Designing a nanobody against a bacterial reverse transcriptase-like protein

The target is a bacterial reverse transcriptase-like protein, possibly a single domain of it. The site is a face of β-strands and an adjoining helical stretch. All structures and binding effects described here come from prediction, not from laboratory measurement.

Target sequence: MRVYIWSDGAAMPNGGPAGAGYVVVGMGGVHLLSSEPLGDRTNNVAEYMAVRNALRAAADAGATSAYVRMDSAVVVGHLTGASRARAEHLIQLKEEVEAQKARYPGGVRFTRISRAQNGVADELAKNGARASKALSADRRR

Starting nanobody: QVQLVETGGGLVQPGGSLRLSCTASGFTVSSNDMTWYRQAPGKQRELVAVINAGDGETNYTDSVRGRFTISRDNTKNMVYLQMNSLKPEDTAVYYCNVLLGNSWGQGTQVTVSS

Backbone model:
């Protein structure tokens, strides 16, 4: 079963409250949405966590092939091999994404899209970041 | 403003064929993953066919694979669905859209009945 995945990570600001958002759409009625608070993260970490979590959820739902759309040039470049992840924490996250990709016998394709084309995932990620901010504010009280 | 106008539906006998057309305005079909969805009475709208942005690779739900063909005409900004070997279970309102699009046309009714 092939699925189409949109994922996005948002930190507001970079290094502050972050969220992950993704949408999984497939034939046979597959339609998954997620908005997840991540705590304090950089934008790149949030982007990686979003696509890792999307691939995990889609594979758990029975996907065997995935077409992934993301608006992060950095993360798409790492995952397609156009560039190399250099920071140790990003290398670890890339390995976590590779582990999820191994669950897809039909393969995983990553394509960079514009932010305007990623609006649903972007809104879900921002909602997750807003939830992260609210949780942090409650703890400080 | 995004607009989608579906045409070409009708009443056909089992085994018949129809060609649906979708005229799109407000965006470029070749730059988007274009889809056909269908909705039978009392059911949720389901994804039937996809044609990918750029390379135009296609995918179909299992129940229509080999019978339905999605295509596009980039110069006319149109998307098509050729439906062959139609069955009663294909009866639905058919909609085109951008994948994850939130602007819907009125759709076109396809009824397959003896």

Numbering runs sequentially along each chain and follows no antibody scheme. The target's strands offer aromatic rings (Y4, W6, Y67), nonpolar side chains (V23, V25, M27) and positive charges (R2, R69, R109), while Q117 and V120 are helical. All changes are made in the nanobody, mostly named by their binding loop (CDR1, CDR2 or CDR3). Each mutant is built on and compared with the reference, the best design so far.

1. What does T58→P + G101→R do to the starting design? Predicted binding is improved, and this mutant becomes the reference. Position 58 in CDR2 only grazes target R2 before and after, and position 101 in CDR3 makes no lasting contact as glycine or arginine. The neighboring nanobody residue L100, however, gains a contact with target V120. Replacing flexible glycine may steady that loop, but the contacts cannot say which change matters.

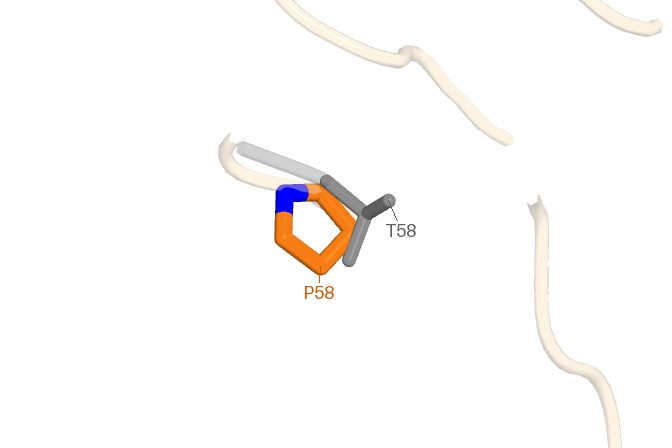
Close-up of T58→P, with no target residue near enough to draw; throughout the close-ups, old side chains are gray, new ones orange and target residues blue. Only one of the repeated predictions is pictured each time, with dashes for its possible hydrogen bonds; the text counts only contacts that most of the models share.

2. How does N52→I + E57→Y, both in CDR2, compare? It is strongly disfavored by the calculation. In the reference, N52 hydrogen-bonds to target Y4 and lies against Y4 and Y67, while E57 forms a salt bridge with target R2 and a hydrogen bond to Y67. Isoleucine has no polar side-chain group and tyrosine no charge, which may explain why the mutant cannot be reliably placed on the target.

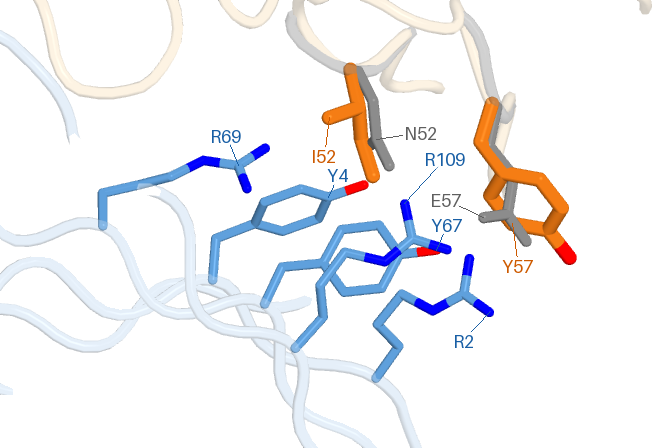
N52→I + E57→Y laid onto the reference pose, beside target R2, Y4, Y67, R69 and R109.

3. What about N52→R + E57→M? This pair is predicted to impair binding severely, and its position on the target is uncertain. Arginine puts a long cation where the compact amide meets target Y4, and methionine removes the acid that pairs with target R2. Both plausibly suit an arginine-rich surface poorly.

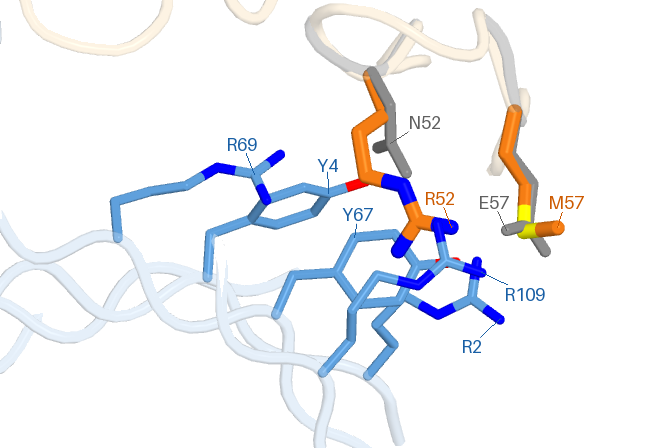
N52→R + E57→M laid onto the reference pose, beside target R2, Y4, Y67, R69 and R109.

4. How does D33→A + N52→L fare? It underperforms badly in silico, with no dependable binding geometry. The reference's D33, in CDR1, rests on target Y4 and forms a salt bridge with R69. Alanine cannot make that bridge, and leucine cannot make N52's hydrogen bond, so the polar contacts around target Y4 probably suffer.

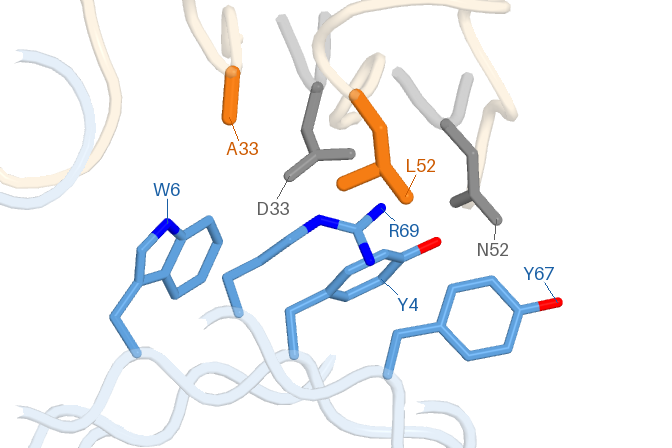
N52→L + D33→A, with target Y4, W6, Y67 and R69.

5. What happens with D33→E + E57→D, which swaps one acid for the other at each position? Predicted binding is sharply reduced, and no clear pose emerges. The charges are kept, but the side chain facing target R69 lengthens and the one facing R2 and Y67 shortens. Reach may therefore matter as well as charge, at one position or both.

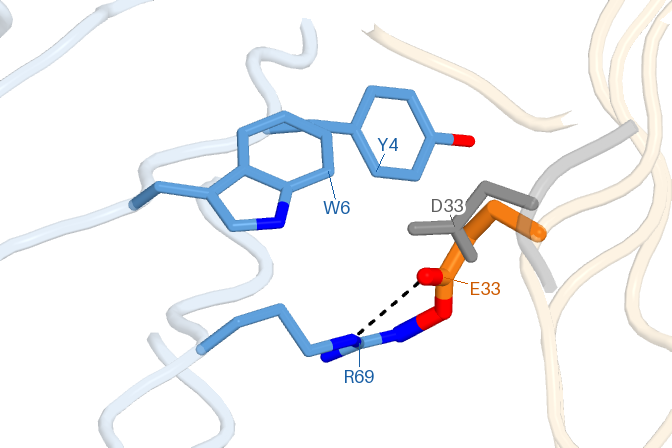
D33→E, with target Y4, W6 and R69.

6. Does S31→R + N59→V help or hurt? It is expected to hurt greatly, leaving the arrangement of the complex unresolved. S31 in CDR1 makes a backbone hydrogen bond to target Q117, and N59 in CDR2 lies against target R2. Arginine could in principle keep a backbone bond, so the old contacts offer no full explanation. Added bulk at 31 or lost polarity at 59 may be responsible.

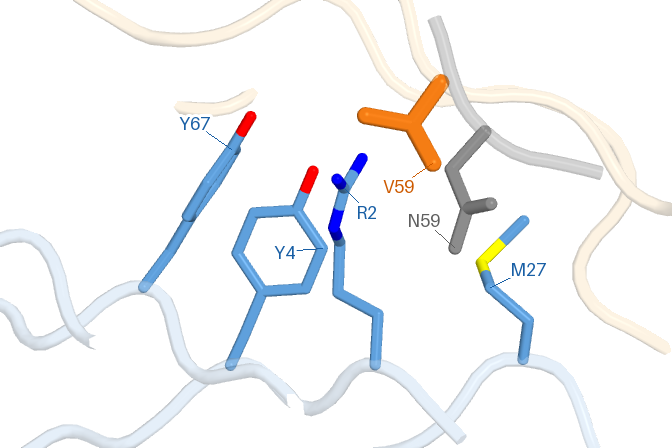
N59→V, with target R2, Y4, M27 and Y67.

7. What is the effect of N52→W + L99→R? The calculation heavily disfavors it and finds no convincing placement. L99 in CDR3 normally sits against the rings of target Y4 and W6, a natural setting for a nonpolar side chain. Arginine brings a charge there, while tryptophan may crowd the space N52 occupies beside target Y4 and Y67.

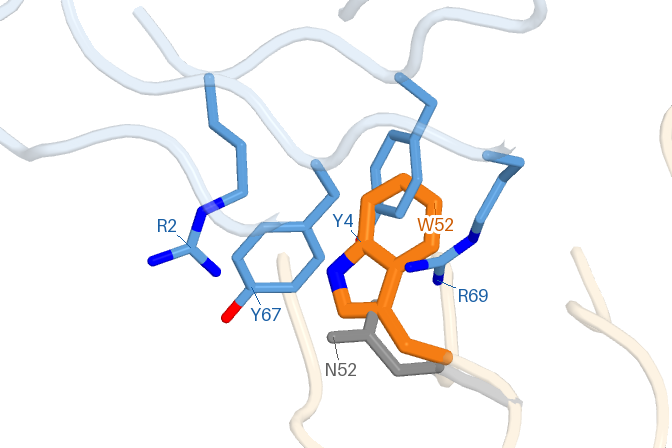
N52→W laid onto the reference pose, beside target R2, Y4, Y67 and R69.

8. How does N32→D + L99→Y perform? Predicted binding falls far below the reference, without a trustworthy pose. N32 in CDR1 only brushes target Q117, so aspartate adds a charge with little contact to lose. Tyrosine at 99 could pack with aromatic rings, but may be too large for leucine's place against target Y4 and W6.

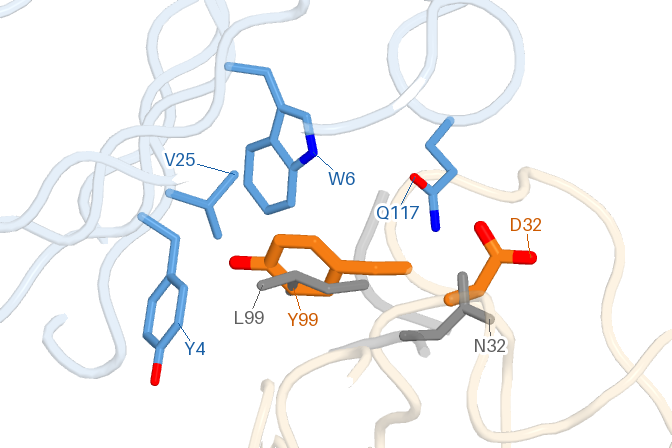
L99→Y + N32→D, with target Y4, W6, V25 and Q117.

9. What does N52→Q + E57→M yield? This mutant is predicted to bind much more weakly, and its pose is unsettled. Glutamine keeps the amide but extends it, perhaps beyond a good hydrogen-bonding position at target Y4. Since methionine also removes the salt bridge to target R2, glutamine cannot be judged alone.

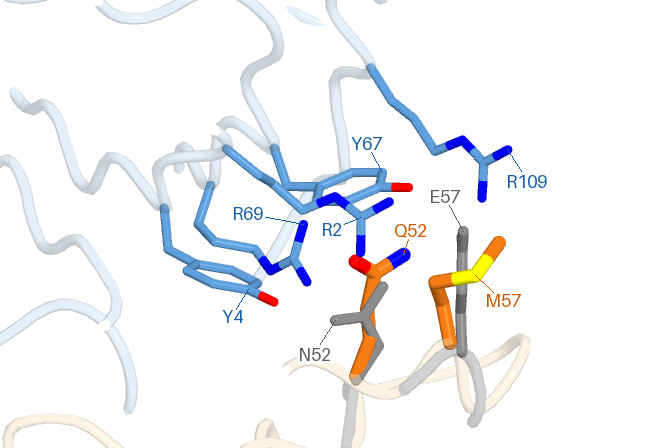
N52→Q + E57→M, with target R2, Y4, Y67, R69 and R109.

10. And N52→L + L99→S? It underperforms by a wide margin in silico and finds no reliable fit. Both original residues touch target Y4, one through a hydrogen bond and the other through nonpolar contact. Leucine at 52 cannot supply the bond, and serine is probably too small and polar to cover target Y4 and W6.

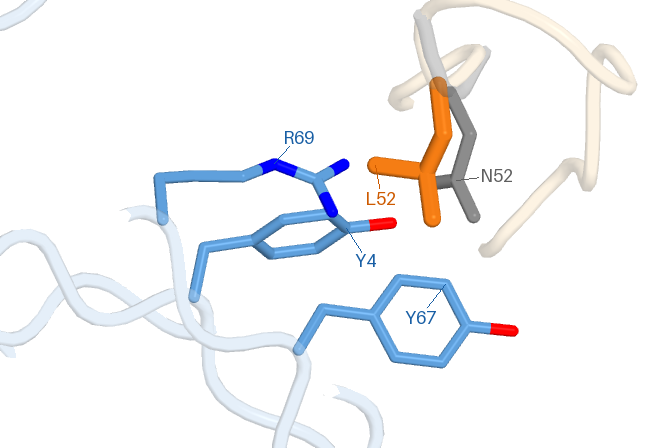
N52→L laid onto the reference pose, beside target Y4, Y67 and R69.

11. Where does N52→L + L100→Q stand? It is expected to hurt binding substantially, and its contacts cannot be assigned with confidence. The reference's L100, in CDR3, nestles against target W6, V23 and V120. Glutamine brings a polar amide to this hydrophobic patch, a likely cost alongside the missing hydrogen bond from position 52 to target Y4.

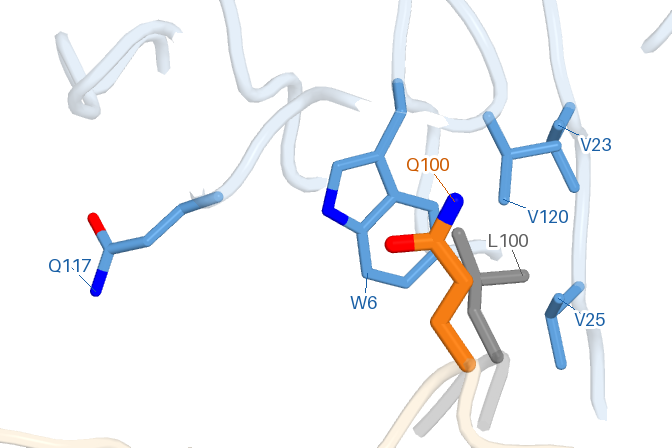
L100→Q, with target W6, V23, V25, Q117 and V120.

12. What comes of D33→V + L100→I? Predicted binding is greatly reduced, with no well-defined complex. Valine cannot form the salt bridge to target R69. Isoleucine stays hydrophobic but branches closer to the backbone, so it may fit target W6, V23 and V120 differently. The lost charge alone could account for the result.

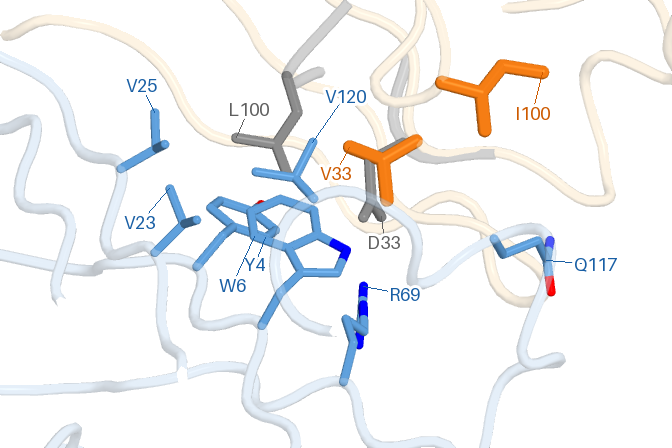
L100→I + D33→V laid onto the reference pose, beside target Y4, W6, V23, R69 and V120.

13. How is D33→E + V50→T received? It is strongly disfavored by the calculation, which leaves its placement in doubt. V50 in CDR2 touches target Y4, and threonine keeps its shape while replacing a methyl with a hydroxyl. That polarity, or a longer acid misaligned with target R69, could disturb the fit around the ring.

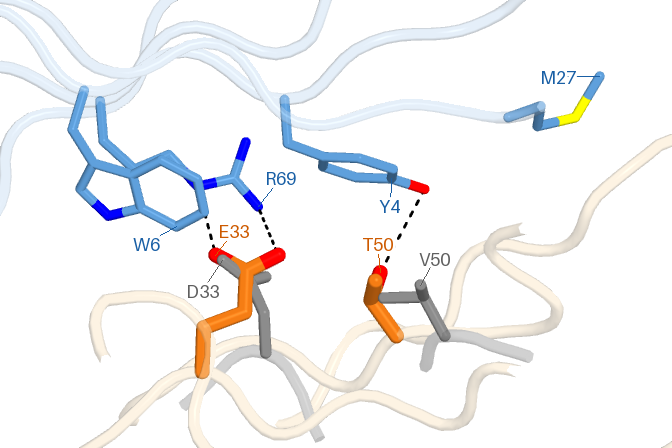
D33→E + V50→T, with target Y4, W6, M27 and R69.

14. What does N52→F + L100→Q do? It is predicted to impair binding markedly, and no credible pose results. Phenylalanine might stack with target Y4 or Y67, but it is bulkier than asparagine and lacks the amide. Glutamine again seems a poor match for the nonpolar surface of target W6, V23 and V120.

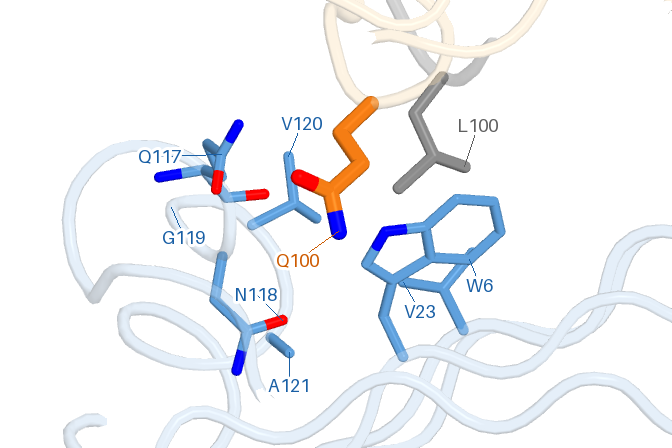
L100→Q, with target W6, V23, Q117 and V120 among the residues drawn.

15. How does N32→D + N52→Y compare? It greatly underperforms in silico, with an uncertain binding mode. Tyrosine can hydrogen-bond, but its hydroxyl lies much farther out than the amide that meets target Y4. Aspartate replaces a residue that hardly reaches target Q117, so the old contacts say little about its share.

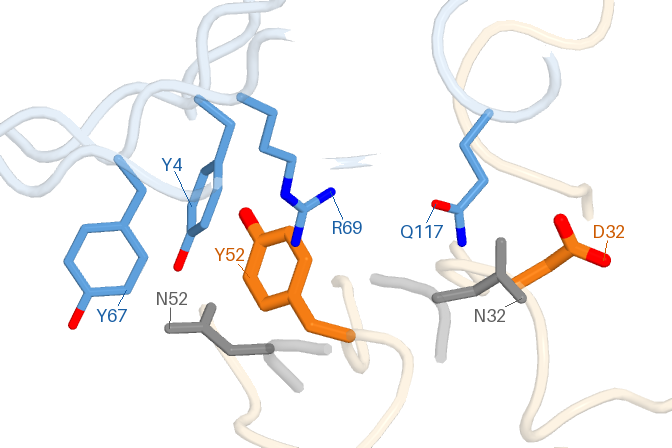
N52→Y + N32→D, with target Y4, Y67, R69 and Q117.

16. What about N32→Y + P58→T? Predicted binding is improved, and this mutant becomes the reference. Where N32 only brushes target Q117, tyrosine lies against it, plausibly because the broad ring spans the gap. Position 58 regains its original threonine and still just skims target R2. The gain comes even though nanobody E57 loses its salt bridge to target R2. The new contact points to tyrosine, but neither change is tested alone.

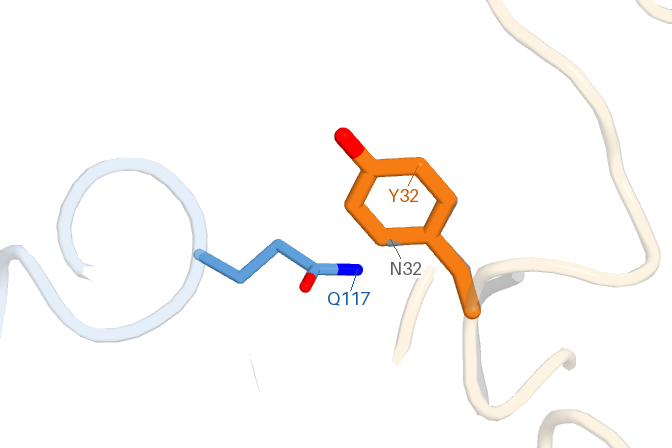
N32→Y, with target Q117.

Mutant 16 is the best design overall, differing from the start only by N32→Y + G101→R. The calculation favors it by a large margin over the start, although its interface is predicted with only moderate confidence.

Final nanobody: QVQLVETGGGLVQPGGSLRLSCTASGFTVSSYDMTWYRQAPGKQRELVAVINAGDGETNYTDSVRGRFTISRDNTKNMVYLQMNSLKPEDTAVYYCNVLLRNSWGQGTQVTVSS

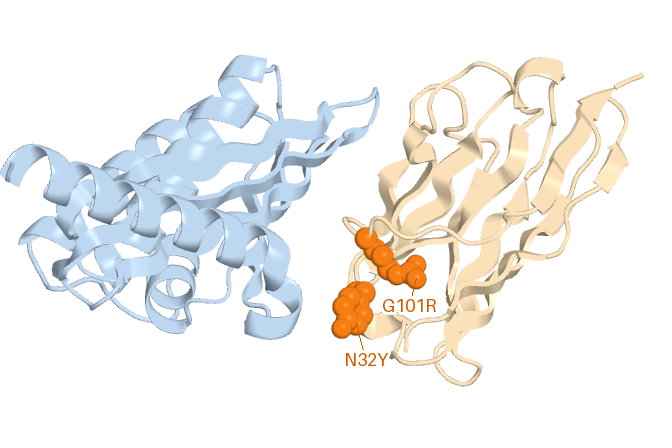
The final complex, with the target pale blue, the nanobody pale orange and side chains that differ from the start as orange spheres.

What does this target want from a binder? The predictions favor nonpolar side chains on its hydrophobic surfaces: nanobody V50 on target Y4, L99 on Y4 and W6, and L100 on W6, V23 and V120. The nanobody's framework residues L47 and T61 meet target M27, and its N59 touches target R2 and M27. The favored polar set is nanobody N52 hydrogen-bonded to target Y4, D33 paired with R69, and D55 and E57 paired with R109, with E57 also bonding to target Y67. At target Q117, the favored design combines a backbone bond from S31 with an aromatic ring at 32.

The predictions argue against enlarging N52 or removing its amide, neutralizing or resizing the acids at 33 and 57, and replacing the leucines at 99 and 100. Because the changes come in pairs, these cautions are inferences from recurring patterns. Both predicted gains come from mutants that leave this core intact and alter only positions with little or no target contact.